The site on this DUF4087 domain-containing protein poses a problem of mixed chemistry. Formed largely by loops, it scatters prolines, methionines and a tryptophan among acidic and polar residues, so a binder has to cover nonpolar patches without stranding the neighboring groups away from water or a partner.

Target sequence: MKIARTRCAMWVLGAALALTTAAEAAAAPVKRCGWLENPTPANWWLVDKDGSWTLSTMGNEPVPGLDEMPDMSTQGWVVTNAEEHGYGCACLDLEIDPHSREVTRIVAAKPLPLKRCKADKTLPAP

Starting design, an 83-residue minibinder: MKILDFKKTENISYLAYYLPNKKAYYVDYLIKTPEPVIESVKLKNKEKAKKLIEVLLEVDEDLENGIEFDEEKFMKKVEEVKK

A model of the two together, with the target as the first chain:
């Protein structure tokens, strides 16, 4: 065997540092579609096939990105309470902690016609 | 919506925001008395929203000092702000 000399012996130092790369990948946003509910002041939920997703509750800091939502009350909104509180149909792009099931950010929100949620047999009544 | 302010104390909380499509300001508030007062108030401009926040902060200070919540007085102040 005719060997090219491999003078790369003894580079042990570089290997010791590679063990600490904990990449904390942010969870990719997941599109969820269902009933967007704002039935009372400062209380916001999305209710889809997998249950209820809290976006805001009165007395607590809103989930980041709530302030980027368009005014959902202008398209297919059903008023159930004063000051246009109610519900509509929407898709939201949500970042969610899978362990806690906590919504950590609202990335996007799109209002839908009410018939989209009414026709969806996986959804509860609003 | 554009969130303008948020506050939470032992006695009150509020969320102040603006809805561009309605060109209107809102203050959603909770007063944490034994019978809680929860409302959303629509306001014409930012200065009226700031005035309502000031009224809420007065309630917070009163409750912090052991002064009983006077709902009738409070509601009159809210109506004055809305004018």
């Amino acid at each position: 065997m005719k060997i090219a000399r491999t003078r790369c012996a003894m580079w042990v130092l570089g290997a010791a540092l590679a063990l600490t790369t904990a990449a904390e990948a942010a969870a990719a946003p997941v599109k969820r579609c269902g009933w967007l509910e704002n039935p009372t002041p400062a209380n916001w939920w999305l209710v889809d096939k997998d249950g209820s997703w809290t976006l805001s509750t009165m007395g607590n800091e809103p989930v980041p990105g709530l302030d980027e939502m368009p005014d959902m009350s202008t398209q297919g909104w059903v008023v159930t309470n004063a000051e246009e509180h109610g519900y509509g149909c929407a898709c939201l792009d949500l970042e969610i902690d899978p362990h806690s099931r906590e919504v950590t950010r609202i990335v996007a929100a799109k209002p839908l016609p009410l018939k989209r949620c009414k026709a969806d047999k996986t959804l509860p009544a609003p | 919506m554009k969130i303008l302010d948020f506050k939470k104390t032992e006695n009150i909380s509020y969320l102040a925001y603006y809805l561009p499509n309605k060109k209107a300001y809102y203050v959603d508030y909770l007063i944490k008395t034994p019978e809680p007062v929860i409302e959303s108030v629509k306001l014409k401009n930012k200065e009226k929203a700031k005035k309502l926040i000031e009224v809420l902060l007065e309630v917070d200070e009163d409750l912090e000092n052991g002064i009983e919540f006077d709902e009738e007085k409070f509601m009159k102040k809210v109506e004055e702000v809305k004018k």

At the outset, the binder meets the target with its N-terminal residue, side chains from four strands, and the loop carrying N21 and K22. Each candidate makes one or more changes to the best design so far. All structures and binding outcomes here are computed, and no experiment backs them.

## Candidate 1: L15K

The predicted affinity with L15K shows a large decline from the starting design. On the binder's second strand, L15 rests against target P62; with lysine there, no reliable binding arrangement emerges. A charged amine is probably a poor substitute for leucine against a proline ring, even on an acidic site.

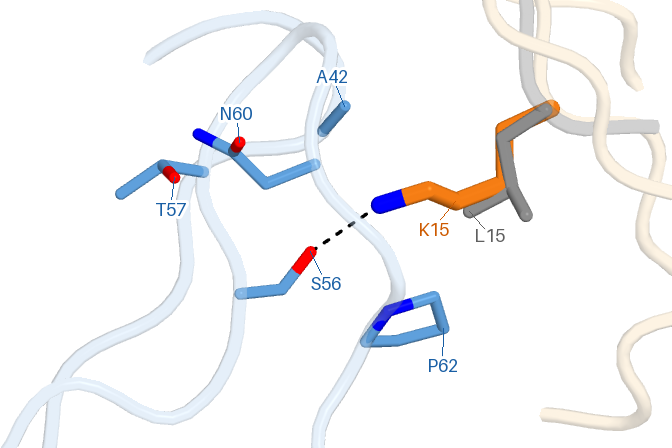
Binder change L15K, with the old side chain in gray, the new one in orange, and target A42, S56, T57, N60 and P62 in blue. The close-ups each come from a single predicted structure, whose polar contacts are dashed; only those that persist from model to model count as bonds in the text.

## Candidate 2: F6L

With F6L in place, modelled binding is much weaker than for the starting design. Binder F6, on the first strand, lies along target G59, N60 and E61, whereas the leucine variant cannot be placed with confidence. Leucine is still hydrophobic, which suggests that the ring's breadth and flatness matter against this loop.

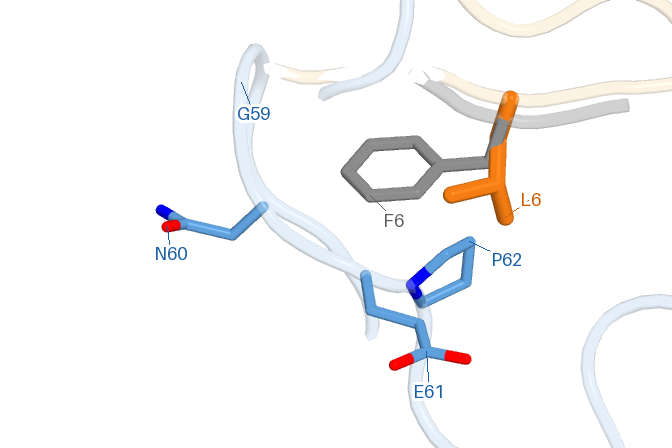
F6L laid onto the earlier design's pose, beside target G59, N60, E61 and P62.

## Candidate 3: M1G

M1G is evaluated for its effect on binding, and the prediction is strongly unfavorable. Binder M1 nestles against target W44, L66 and D67 and makes a backbone-to-backbone hydrogen bond with target M69. The glycine variant has no convincing fit. Glycine could in principle keep that bond, so lost side-chain packing and a more flexible terminus are the likely costs.

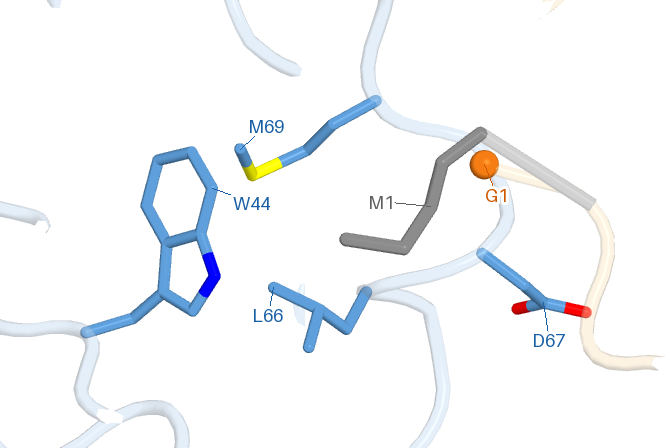
M1G laid onto the earlier design's pose, with target W44, L66, D67 and M69.

## Candidate 4: S13L+Y29L+S40R

If S13L+Y29L+S40R goes ahead, the starting design is expected to remain the better binder by far. On the binder's strands, S13 contacts target G59, Y29 grazes target M58, and S40 meets target P41 and E83. The variant's placement is uncertain. Larger residues may crowd either serine site, but no single change can be blamed.

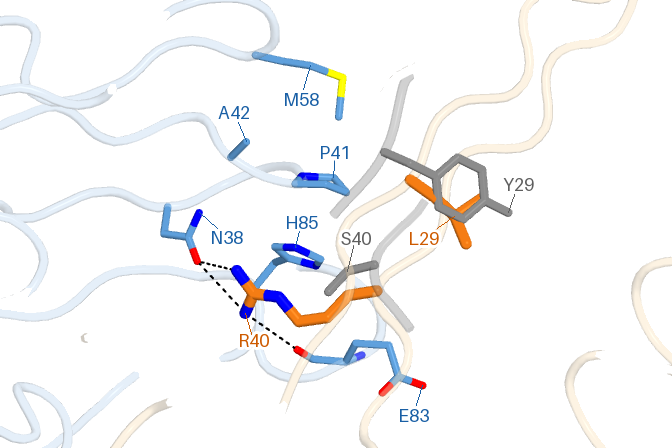
S40R and Y29L, with target N38, P41, A42, M58, E83 and H85.

## Candidate 5: K2M

For K2M, the prediction is that binding holds. Binder K2, on the first strand, only brushes target D67, and methionine finds no lasting contact. Little seems to be lost or gained at this position, and the change is not carried forward.

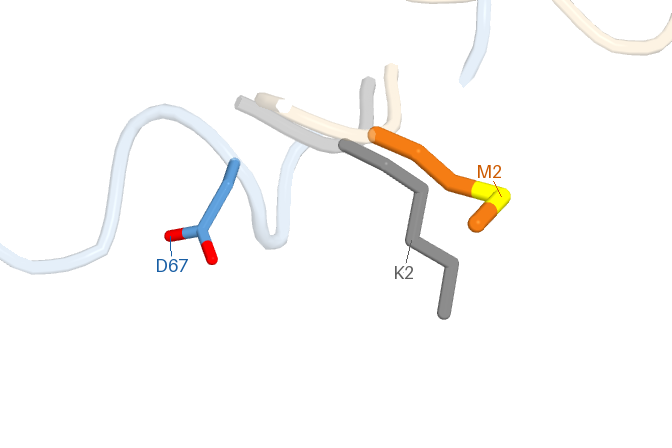
K2M, shown with target D67.

## Candidate 6: S40M

Computed affinity with S40M declines from that of the starting design. On the binder's fourth strand, methionine keeps serine's contact with target P41 but trades target E83 for H85. Elsewhere, binder N21 gains hydrogen bonds to target D71 and S73, binder Y26 gains one to target E84, and binder K22 loses its bond to target S73. These mixed shifts do not readily explain the decline, and serine stays.

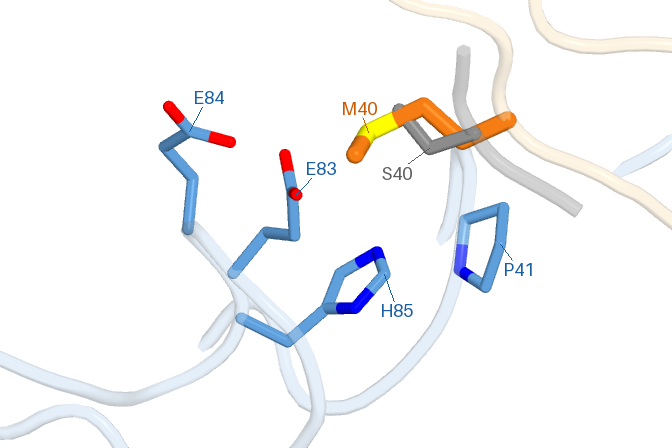
S40M, with target P41, E83, E84 and H85.

## Candidate 7: N21E

With N21E in place, binding is predicted to be stronger than for the starting design. In the binder's loop, N21 touches target D71 and T74. Glutamate keeps only the D71 contact, bringing like charges close together, and binder K22 loses its hydrogen bond to target S73. The contacts do not account for the gain, but N21E is carried forward as the best design so far.

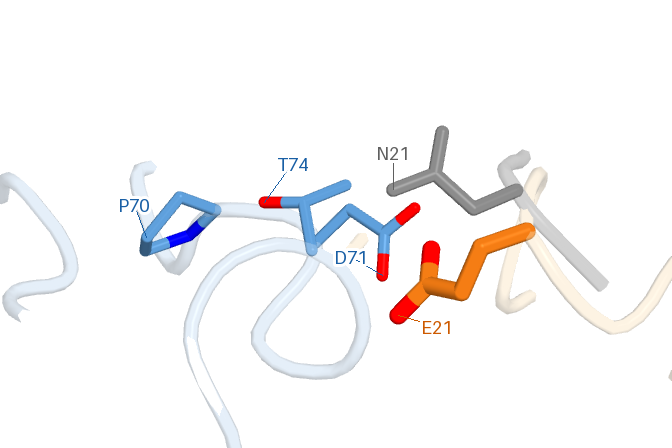
N21E, with target P70, D71 and T74.

## Candidate 8: M1I+S13I+L30V

The computed call on binding for M1I+S13I+L30V is strongly unfavorable against the N21E design. Beforehand, binder M1 sits against target W44, L66 and D67, binder S13 hydrogen-bonds to the backbone of target G59, and binder L30 contacts target M58. Afterward, no dependable complex is predicted. All the new side chains branch close to the backbone and may fit less easily, though their effects cannot be separated.

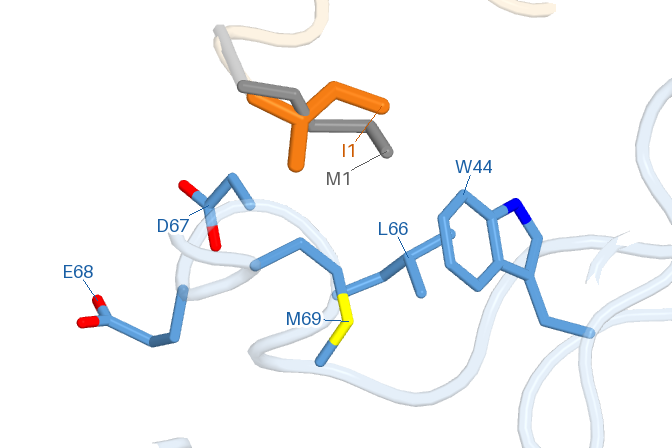
M1I laid onto the earlier design's pose, with target W44, L66, D67, E68 and M69.

## Candidate 9: K22L

If K22L is made, the best design so far is expected to stay well ahead as a binder. Binder K22 makes only glancing contact with target E84 in that design, as does the leucine, so the contacts leave the drop unexplained. One possibility is that the loop needs a positive charge between binder E21 and the acidic target.

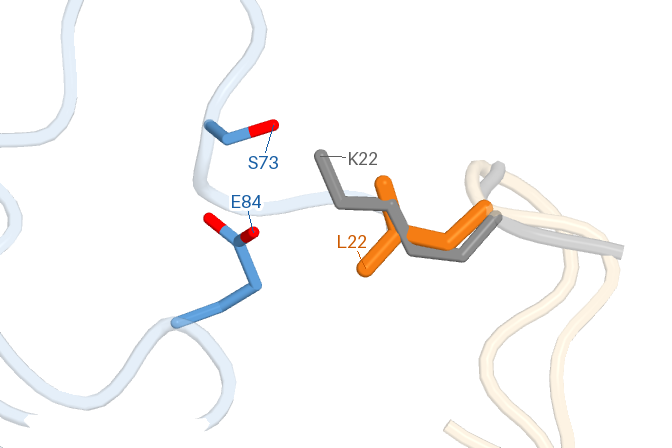
K22L, with target S73 and E84.

## Candidate 10: L19Y

In the case of L19Y, modelled binding holds steady. Binder L19, on the second strand, has no persistent target contact, while tyrosine reaches target D71. Binder K22 also settles against D71, gaining a salt bridge to it and a hydrogen bond to target S73, as binder E21 loses its D71 contact. The rearrangement brings no clear net benefit, and the N21E design stands.

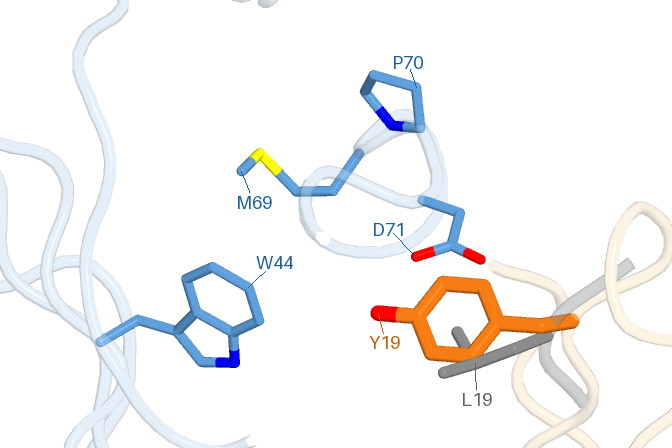
L19Y, with target W44, M69, P70 and D71.

## Candidate 11: F6T+E21R+E39L

Predicted affinity with F6T+E21R+E39L falls steeply from the best design so far. In that design, binder F6 covers target N60, E61 and P62, binder E21 lies beside target D71, and binder E39 skims target P41. The variant has no well-defined position on the target. Losing the aromatic ring is a plausible cause, given F6L, but the other changes may contribute.

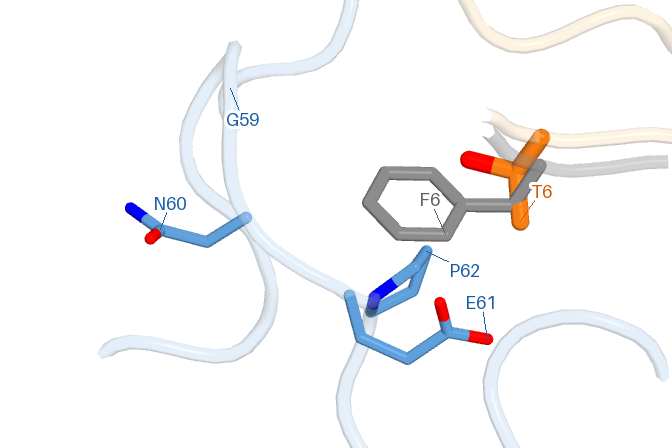
F6T, with target G59, N60, E61 and P62.

## Candidate 12: K8N

With K8N in place, computed binding is stronger than for the best design so far. On the binder's first strand, K8 hydrogen-bonds to target N60; asparagine instead lies against target G59 and bonds to its backbone. A short amide may suit this loop because glycine leaves the backbone accessible and asparagine has less flexibility to give up than lysine. The gain comes despite lost packing of binder F6 with target P62 and of binder S13 with target G59. K8N is kept alongside N21E.

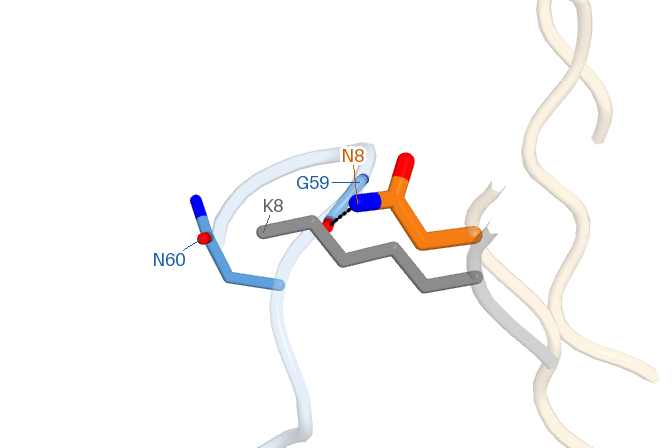
K8N, with target G59 and N60.

## Candidate 13: L15A

L15A is assessed against the K8N+N21E design, and its predicted effect on binding is highly unfavorable. Binder L15 now spans target A42 and P62, and the alanine variant cannot be reliably positioned. A methyl group probably falls short of these partners. Together with L15K, this points to a need for both reach and nonpolar character.

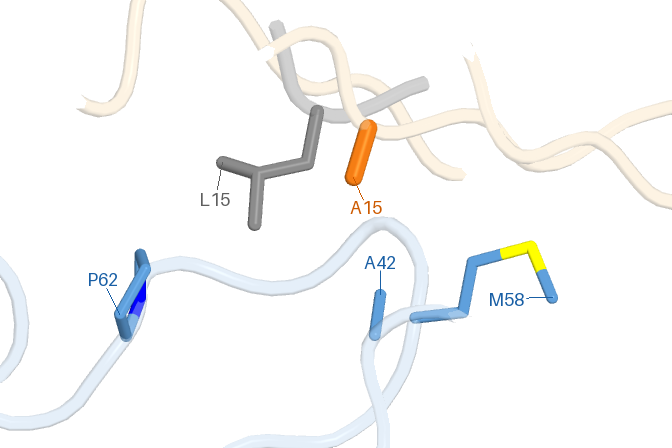
L15A, with target A42, M58 and P62.

## Candidate 14: I3E

Should I3E go ahead, the best design so far is predicted to be much the better binder. On the binder's first strand, I3 fits against target P62 and D67. With glutamate, the binder adopts a different pose, in which the new side chain merely grazes target P39. Lost nonpolar packing and repulsion from target D67 could both disfavor the original arrangement.

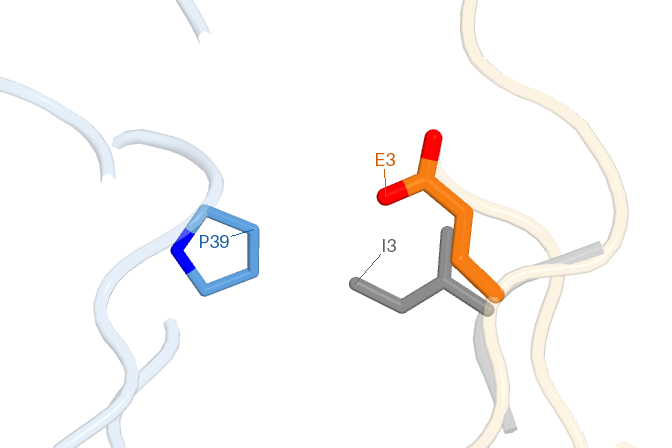
I3E with the old binder laid onto the new pose, shown with target P39.

## Candidate 15: D28L+L30A+I38L

For D28L+L30A+I38L, the modelled consequence is that binding worsens sharply. On the binder's third strand, D28 contacts target P41 and hydrogen-bonds to the backbone of target A42, while L30 meets target M58. Binder I38, on the fourth strand, touches both target P41 and M58. No trustworthy fit is found for the variant. A leucine side chain cannot make aspartate's bond, and alanine offers less surface, but the share of each change is unknown.

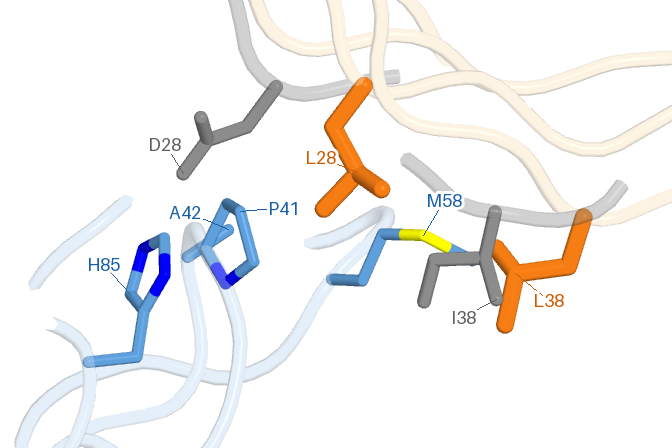
D28L and I38L, with target P41, A42, M58 and H85.

## Candidate 16: F6H+S13L+Y29S

Expected affinity with F6H+S13L+Y29S is far below that of the best design so far. There, binder F6 lines target G59, N60 and E61, while binder S13 and Y29 lightly touch target M58, with S13 also brushing G59. The variant's binding geometry is unresolved. Histidine's smaller, more polar ring may replace phenylalanine poorly, although the accompanying changes prevent a firm conclusion.

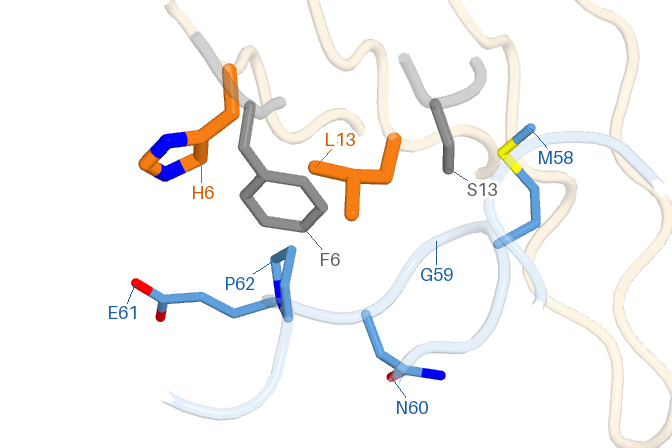
F6H and S13L laid onto the earlier design's pose, with target M58, G59, N60, E61 and P62.

## Candidate 17: F6I+L30M+I38V

With F6I+L30M+I38V in place, predicted binding is far weaker than for the best design so far. The changes affect both binder F6, against target G59 to E61, and the binder pair L30 and I38, which together cover target M58 and P41. No credible docking results. Every replacement is hydrophobic, so shape probably matters at one or more of these positions.

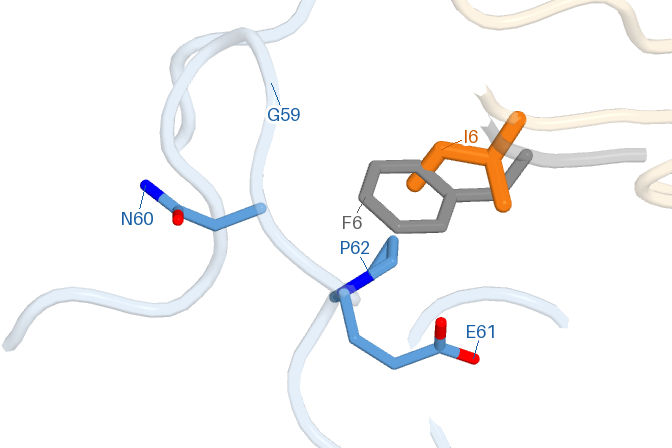
F6I, with target G59, N60, E61 and P62.

## Candidate 18: Y14L+L19Y+E21N

Y14L+L19Y+E21N is evaluated against the K8N+N21E design, and the predicted effect on binding is favorable. Binder position 14, on the second strand, makes no sustained target contact with either side chain. Binder Y19 reaches target D71, and the restored binder N21 hydrogen-bonds to D71 where glutamate had presented a like charge. Binder K22 gains a salt bridge to target D71 and a hydrogen bond to target S73, and binder S13 gains packing with target M58.

Better complementarity around target D71 is a reasonable reading. However, L19Y alone is neutral in an earlier design, and E21N reverses a change that helps in the starting one, so the credit belongs to the combination. All three changes are kept.

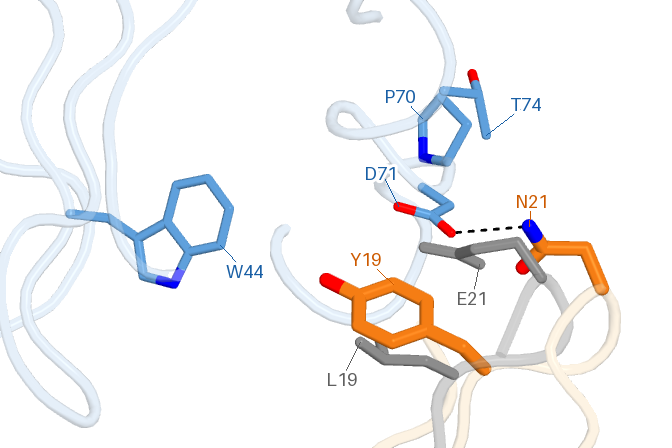
E21N and L19Y, with target W44, P70, D71 and T74.

## The resulting design and what the target wants

The best design overall is K8N+Y14L+L19Y relative to the start, with binder position 21 back at asparagine. Its interface is confidently modelled, and it is predicted to bind far better than the starting design.

Final sequence: MKILDFKNTENISLLAYYYPNKKAYYVDYLIKTPEPVIESVKLKNKEKAKKLIEVLLEVDEDLENGIEFDEEKFMKKVEEVKK

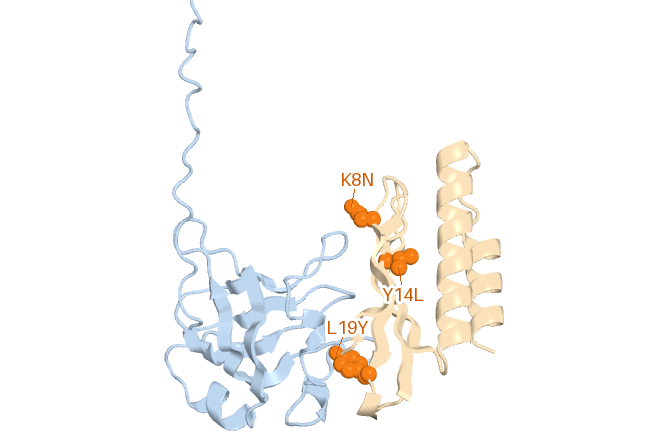
The whole final complex, with the target in pale blue, the binder in pale orange, and side chains that differ from the start as orange spheres.

The predictions favor well-fitted nonpolar side chains at the binder's N terminus and on its first two strands. Binder M1 supplies a long side chain for target W44, L66 and D67; binder I3 and L15 give nonpolar cover to target P62; and binder F6 lays an aromatic ring along target G59 to P62. Each single change tried at these positions, whether it trims the side chain or adds charge, causes a large predicted loss.

Around these positions, the predictions favor specific polar partners: asparagine at binder position 8 for the backbone of target G59, lysine at binder position 22 near target D71, S73 and E84, and serine over methionine at binder position 40. Binder Y19 and N21 are favored beside target D71 as part of a combination with L14. Binder D28, L30 and I38 are sensible to retain against target P41, A42 and M58, as is the small S13, though the evidence for these comes only from grouped changes.

The predictions argue against shrinking the nonpolar anchors, putting charge at binder positions 3 or 15, replacing binder K22 with a hydrophobic residue such as leucine, and treating hydrophobic side chains as interchangeable.